# Designing a Nanobody Against a DUF7689 Domain

An arginine stands out at this site on a bacterial DUF7689 domain-containing protein. It rises from a strand next to a nonpolar patch, offering both a positive charge and a long hydrocarbon stem.

Target sequence: MESLVEVFGGLDYEPCGNNGLESGFEKIALYERDGRFEHAALQTSTGRWRSKMGEGPVIEHPSPESLADGMYGNPTILMRRRRG

Starting nanobody: QVQLQESGGGLVQAGGSLRLSCTASGRTSGLIAAGWFRQAPGKEREFVATVVLAVGITDYADSVKGRFTISRDNAKNTVYLQMNSLKPEDTAVYYCAASLYLDALRPSDFAYWGQGTQVTVSS

The two are predicted to dock like this:
Amino acid sequence: MESLVEVFGGLDYEPCGNNGLESGFEKIALYERDGRFEHAALQTSTGRWRSKMGEGPVIEHPSPESLADGMYGNPTILMRRRRG
Amino acid sequence: QVQLQESGGGLVQAGGSLRLSCTASGRTSGLIAAGWFRQAPGKEREFVATVVLAVGITDYADSVKGRFTISRDNAKNTVYLQMNSLKPEDTAVYYCAASLYLDALRPSDFAYWGQGTQVTVSS
Repeated sequence: MESLVEVFGGLDYEPCGNNGLESGFEKIALYERDGRFEHAALQTSTGRWRSKMGEGPVIEHPSPESLADGMYGNPTILMRRRRG
Repeated sequence: QVQLQESGGGLVQAGGSLRLSCTASGRTSGLIAAGWFRQAPGKEREFVATVVLAVGITDYADSVKGRFTISRDNAKNTVYLQMNSLKPEDTAVYYCAASLYLDALRPSDFAYWGQGTQVTVSS
């Protein structure tokens, strides 16, 4: 299974250092557990984040860190791509 | 460079179910999200559902939550809309759409569109 870092890298996302809204960019946060990246949160247009909870619901949360230290690990990589 | 083809529309009684399919062909490797919109006569095209293809993060219009489910089969370049508990108000042409962007909700966020498939829900 290809890691989410590789997946989004292949879609021209690049690492970035901040989880705030940046005009002209879209962002995703990748969660690391045991050296693997198998979970992500999507930044919405309001600066909040959306995650798929395994087979459960999609939830909206205020930051990648609000799901830290859970079953999906910690949000250690942020990636962005220019919109347009 | 991307063609979208819907199927699965038709006539169904209220309370019934339909499953729509949308298959993408062409240069699909850059697609990030796919979704469904619908348009009833005399109304604006409205958002129904989206899915981020790589990670399965979905969003739904309030009017369809709990009744419709969007899913994808990336190996087949296909996105589905399972429509349950259909109401006459769901009658519309349903359009598949695909986006190059992560947070895509408005029609202008979608670069590629299908021709539409008619769904008619009789009372």

Numbering is sequential along each chain and follows no antibody scheme. The arginine is the target's R50, which initially forms a salt bridge with D59 in the binder's CDR2. Every structure and outcome here comes from computation, and none from experiment. Each mutant is built from and compared with the template, the best design so far.

## 1. D59S and D103R

This mutant is predicted to bind far worse, and cannot be placed reliably on the target. Serine in CDR2 gives up the salt bridge to the target's R50. In CDR3, arginine displaces an aspartate that hydrogen-bonds to the target's E26 and S45, bringing positive charge near the target's R83. Either replacement could be responsible.

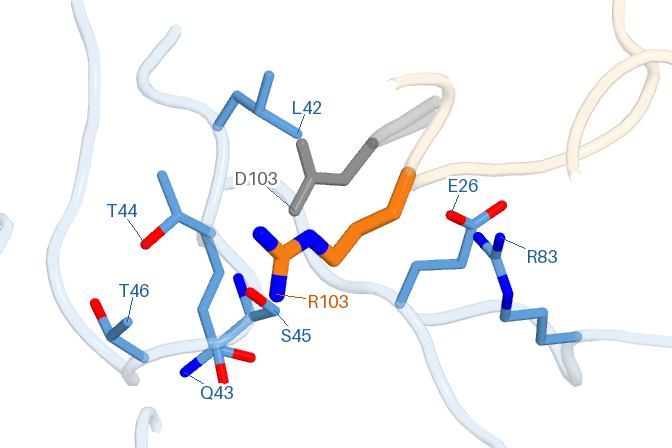
D103R laid onto the template's pose, with the old side chain gray, the new one orange, and target residues including E26, S45 and R83 blue. Throughout, dashed lines are the polar contacts of just the one model drawn; some don't hold up in repeat predictions, and the text doesn't count them.

## 2. G30D

Predicted affinity rises, and this mutant becomes the template. Position 30 in CDR1 only grazes the target's L11, whether glycine or aspartate, while the binder's V55 gains contact with the target's A40. Aspartate may restrain a flexible loop, but the local contacts do not explain the gain.

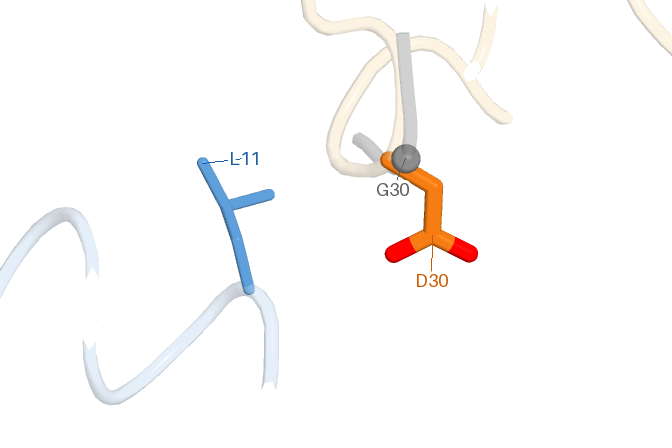
G30D beside the target's L11.

## 3. L102M and D109G

Predicted binding is greatly reduced, with no dependable pose. In CDR3, L102 lies against the target's Y13, E26, I28 and L42, and D109 forms a salt bridge with the target's R83. Methionine is more flexible than leucine and glycine has no charge, so both interactions may suffer.

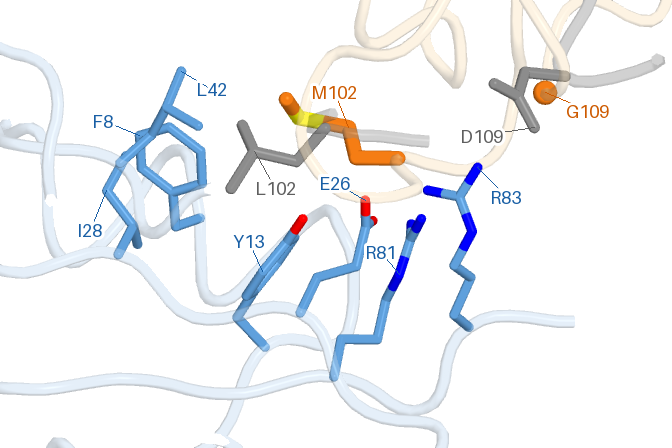
L102M and D109G overlaid on the template's pose, near the target's Y13, I28, L42 and R83.

## 4. D59Y and D103E

Together these replacements are expected to enhance affinity, and both enter the template. Y59 still rests against the target's R50, so the salt bridge there appears dispensable. E103 keeps the hydrogen bonds of aspartate, while its longer side chain reaches the target's T44 and adds a hydrogen bond to S45. This mutant alone cannot apportion the credit.

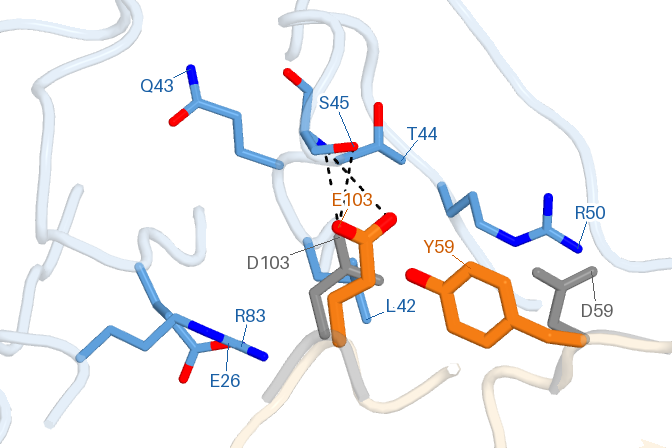
D103E and D59Y with the target's T44, S45 and R50.

## 5. A33S

The mutant is predicted to bind better and is carried forward. Neither alanine nor serine at this CDR1 position makes lasting contact with the target. The hydroxyl might support the binder's own loops, though the interface offers no explanation.

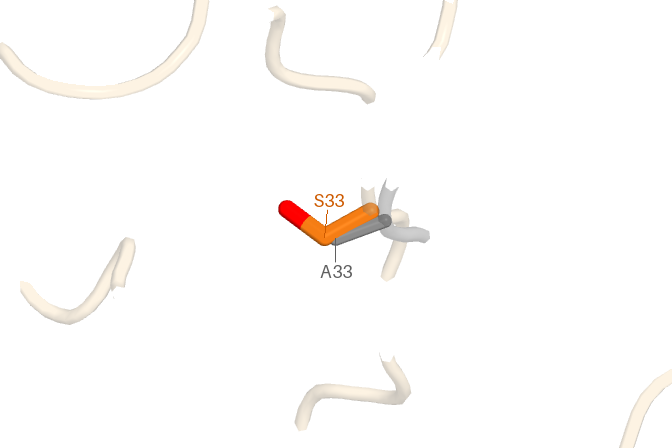
A33S, with no target residue close enough to draw.

## 6. T58S and L100G

Predicted affinity falls. Position 58 in CDR2 and position 100 in CDR3 keep their backbone hydrogen bonds to the target's R50 and R81, respectively. Since these bonds survive, the cost may come from smaller side chains leaving one or both loops less ordered.

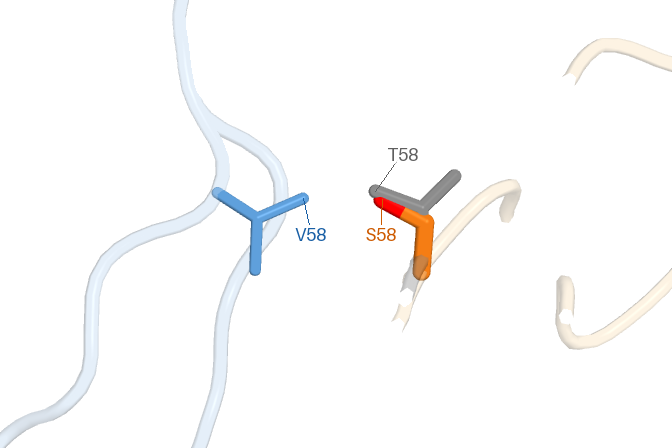
T58S near the target's V58.

## 7. Y59P

This replacement is expected to reduce affinity sharply. Proline scarcely reaches the target's R50, and the neighboring binder residue T58 loses its backbone hydrogen bond to that arginine. Proline restricts the backbone and lacks an amide hydrogen, so it probably distorts this stretch of CDR2 as well as removing the aromatic surface.

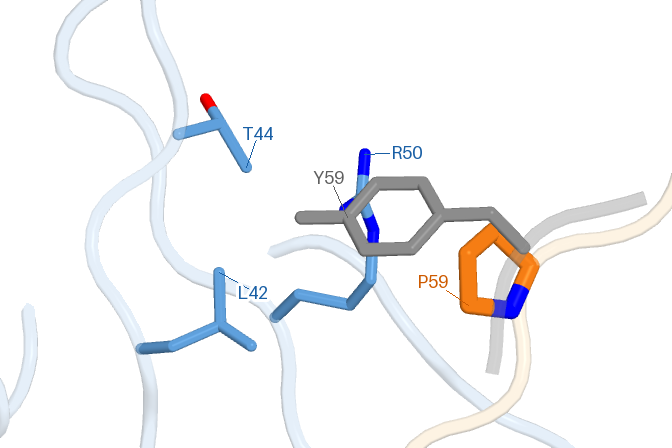
Y59P among the target's L42, T44 and R50.

## 8. S29G and I57F

The pair is predicted to bind much worse. Position 29 in CDR1 remains marginal, brushing the target's L11. In CDR2, F57 keeps isoleucine's contacts with the target's L42, R50 and S51 and adds K52. However, the binder's L102 shifts from the target's I28 toward L42, and E103 no longer lies against T44 and S45. The bulky ring may displace CDR3, although glycine could also contribute.

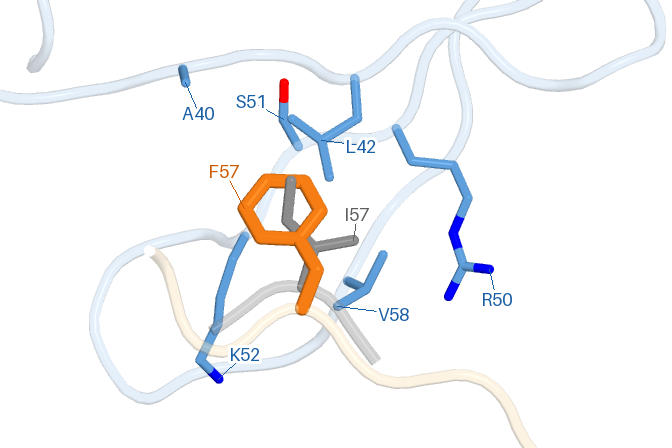
I57F with the target's L42, R50, S51 and K52.

## 9. T58V

Predicted binding is reduced. Valine preserves the backbone hydrogen bond to the target's R50 and adds contact with the target's own V58, so lost contacts do not explain the result. Serine keeps threonine's hydroxyl and valine its branched shape. Position 58 may need both, though serine was never tested alone.

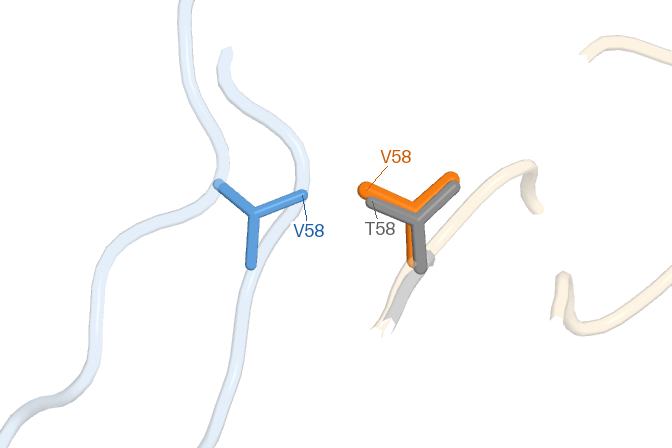
The binder's T58V beside the target's V58.

## 10. E103D

With this reversal, predicted affinity falls. Aspartate gains a salt bridge to the target's R50 and contact with L42, but loses its fit against T44 and S45 and one hydrogen bond to S45. The binder's T58 also loses its bond to R50. This single replacement isolates the value of glutamate, whose extra reach seems to outweigh a salt bridge.

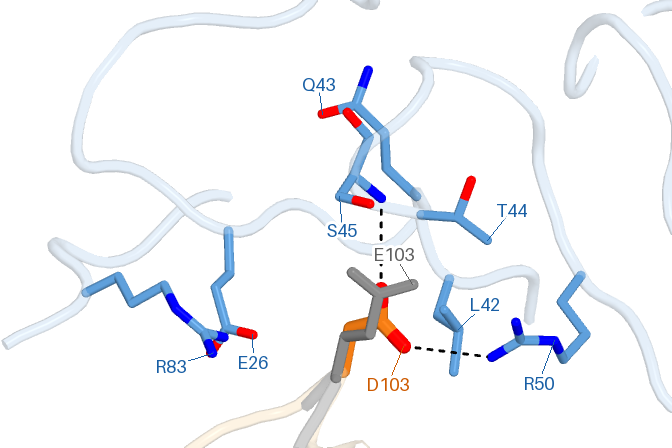
E103D with the target's L42, T44, S45 and R50.

## 11. I32V and Y59F

Predicted binding is improved, and the template takes both replacements. In CDR1, the smaller V32 keeps contact with the target's L11 but lets go of Y13. F59 now meets the target's L42 and T44 as well as R50, and the binder's Y101 gains contact with E26. Shedding the hydroxyl plausibly lets the ring settle into the nonpolar patch, but the two effects are not separated.

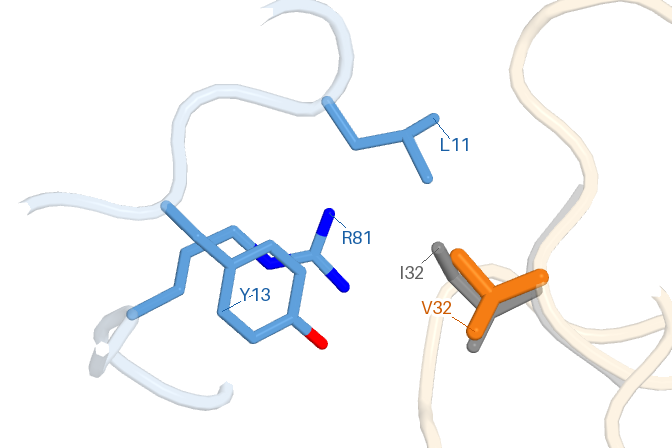
I32V near the target's L11, Y13 and R81.

## 12. V55S and F59S

Predicted affinity drops steeply, and the binder's position becomes uncertain. In the template's CDR2, V55 covers the target's L4, F8 and A40, while F59 covers L42, T44 and R50. Small, polar serines would be poor substitutes on these largely nonpolar surfaces.

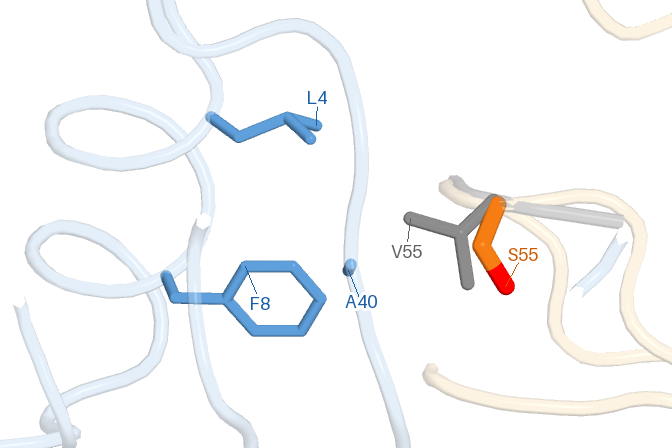
V55S superimposed on the template's pose, facing the target's L4, F8 and A40.

## 13. I57V and F59Y

This mutant is predicted to bind worse. V57 retains isoleucine's partners, but Y59 withdraws from the target's L42 and T44, keeping only R50. The binder's V52 and V55 pick up contact with L42, while V55 loses A40 and Y101 loses E26. The pattern fits a preference for phenylalanine at 59, though the shorter valine may share the blame.

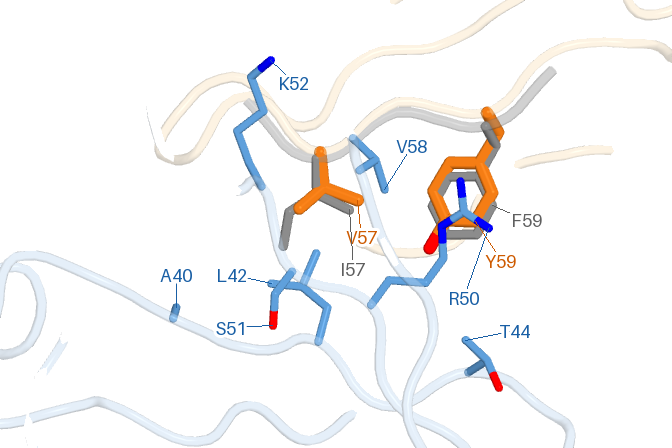
I57V and F59Y around the target's L42, T44 and R50.

## 14. Y101D

The replacement is expected to reduce affinity greatly, and no reliable complex emerges. Y101 in CDR3 lies against the target's E26, R83 and G84 and hydrogen-bonds to the G84 backbone. Aspartate removes that broad surface and puts negative charge near E26, which the nearby arginine apparently cannot offset.

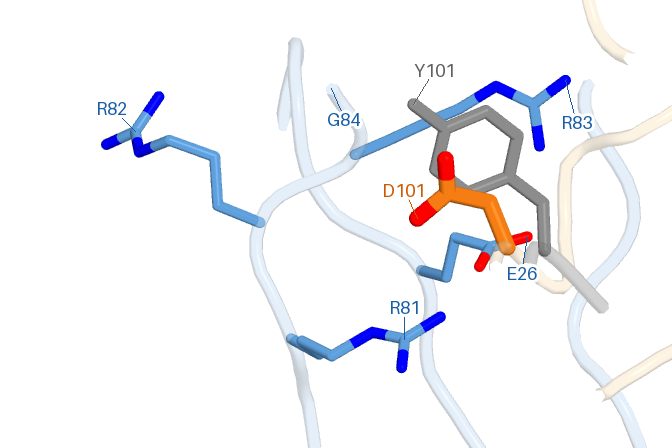
Y101D laid onto the template's pose, with the target's E26, R83 and G84.

## 15. E103N

Predicted binding is severely reduced, leaving the pose unresolved. Asparagine is shorter than the glutamate that reaches the target's T44 and S45, and it is neutral. Because the similarly sized aspartate still gave a defined complex, negative charge probably matters here alongside length.

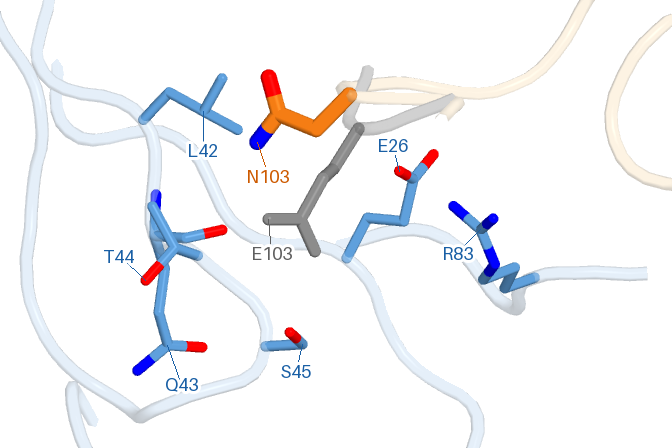
E103N overlaid on the template's pose, near the target's T44, S45 and R83.

## 16. I57L and F59Q

Predicted affinity falls a long way. L57 trades the target's R50 for K52, and Q59 hydrogen-bonds to R50 but abandons L42 and T44. The binder's E103 turns toward L42 and a salt bridge with R50, losing T44 and its hydrogen bonds involving E26 and the S45 backbone. New polar bonds to the arginine seem not to repay the disturbed fit.

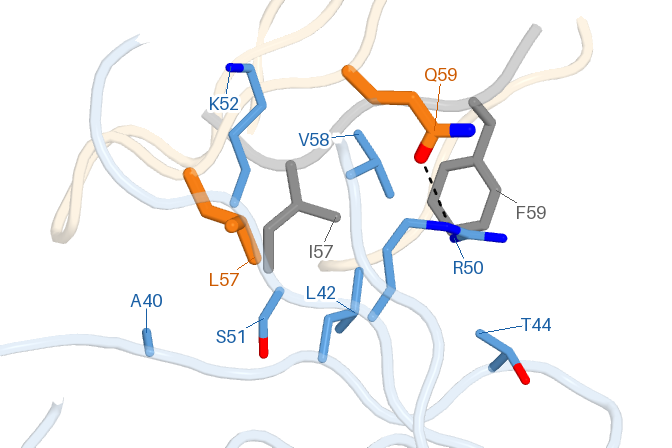
I57L and F59Q with the target's L42, T44, R50 and K52.

## 17. I57V and L102I

The mutant is predicted to bind far worse, with no trustworthy placement. In the template, L102 nestles among the target's F8, Y13, E26, I28 and L42. Isoleucine branches closer to the backbone and may not fit there. V57 allowed a defined complex in mutant 13, which casts suspicion on L102I without isolating it.

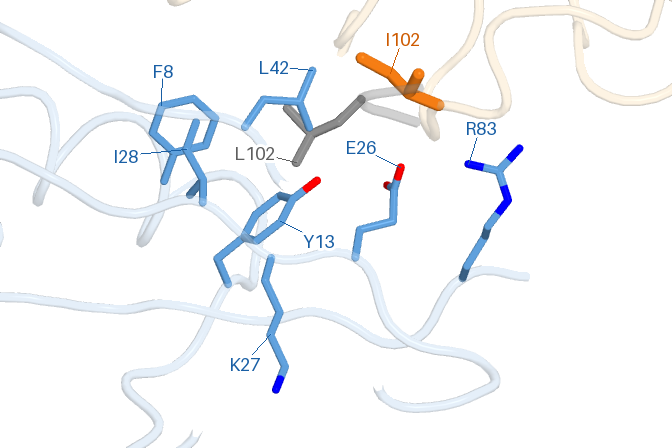
L102I superimposed on the template's pose, among the target's F8, Y13, I28 and L42.

## What the target wants

The best design is mutant 11, carrying G30D, I32V, A33S, D59F and D103E. It is predicted to bind far better than the starting nanobody, with a confidently modelled interface.

Final sequence: QVQLQESGGGLVQAGGSLRLSCTASGRTSDLVSAGWFRQAPGKEREFVATVVLAVGITFYADSVKGRFTISRDNAKNTVYLQMNSLKPEDTAVYYCAASLYLEALRPSDFAYWGQGTQVTVSS

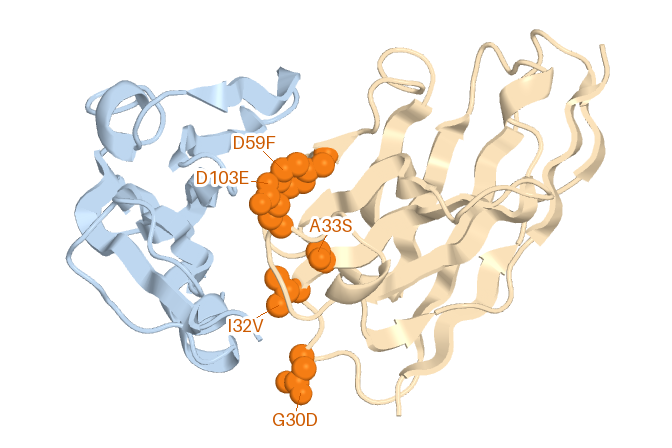
The final complex, with the target pale blue, the binder pale orange, and side chains that differ from the start as orange spheres.

The predictions favor a nonpolar CDR2: V55 against the target's L4 and F8, I57 against L42, and F59 across L42, T44 and R50. Between the last two, threonine is preferred at 58, where the backbone bonds to R50.

In CDR3, they favor aromatic Y101 by the target's C-terminus, L102 in the patch around I28, and a long, acidic E103 reaching T44 and S45. D109, paired with the target's R83, is worth retaining, although it was never replaced alone. In CDR1, D30 and S33 improve predicted binding for reasons the contacts leave unclear.

The predictions argue against proline at 59, aspartate at 101, and a shorter or neutral residue at 103. Less certainly, since the evidence comes from paired replacements, they disfavor reshaping 57 or 102 and placing small polar residues on the nonpolar patches. Around the target's R50, they favor a close fit over an added salt bridge.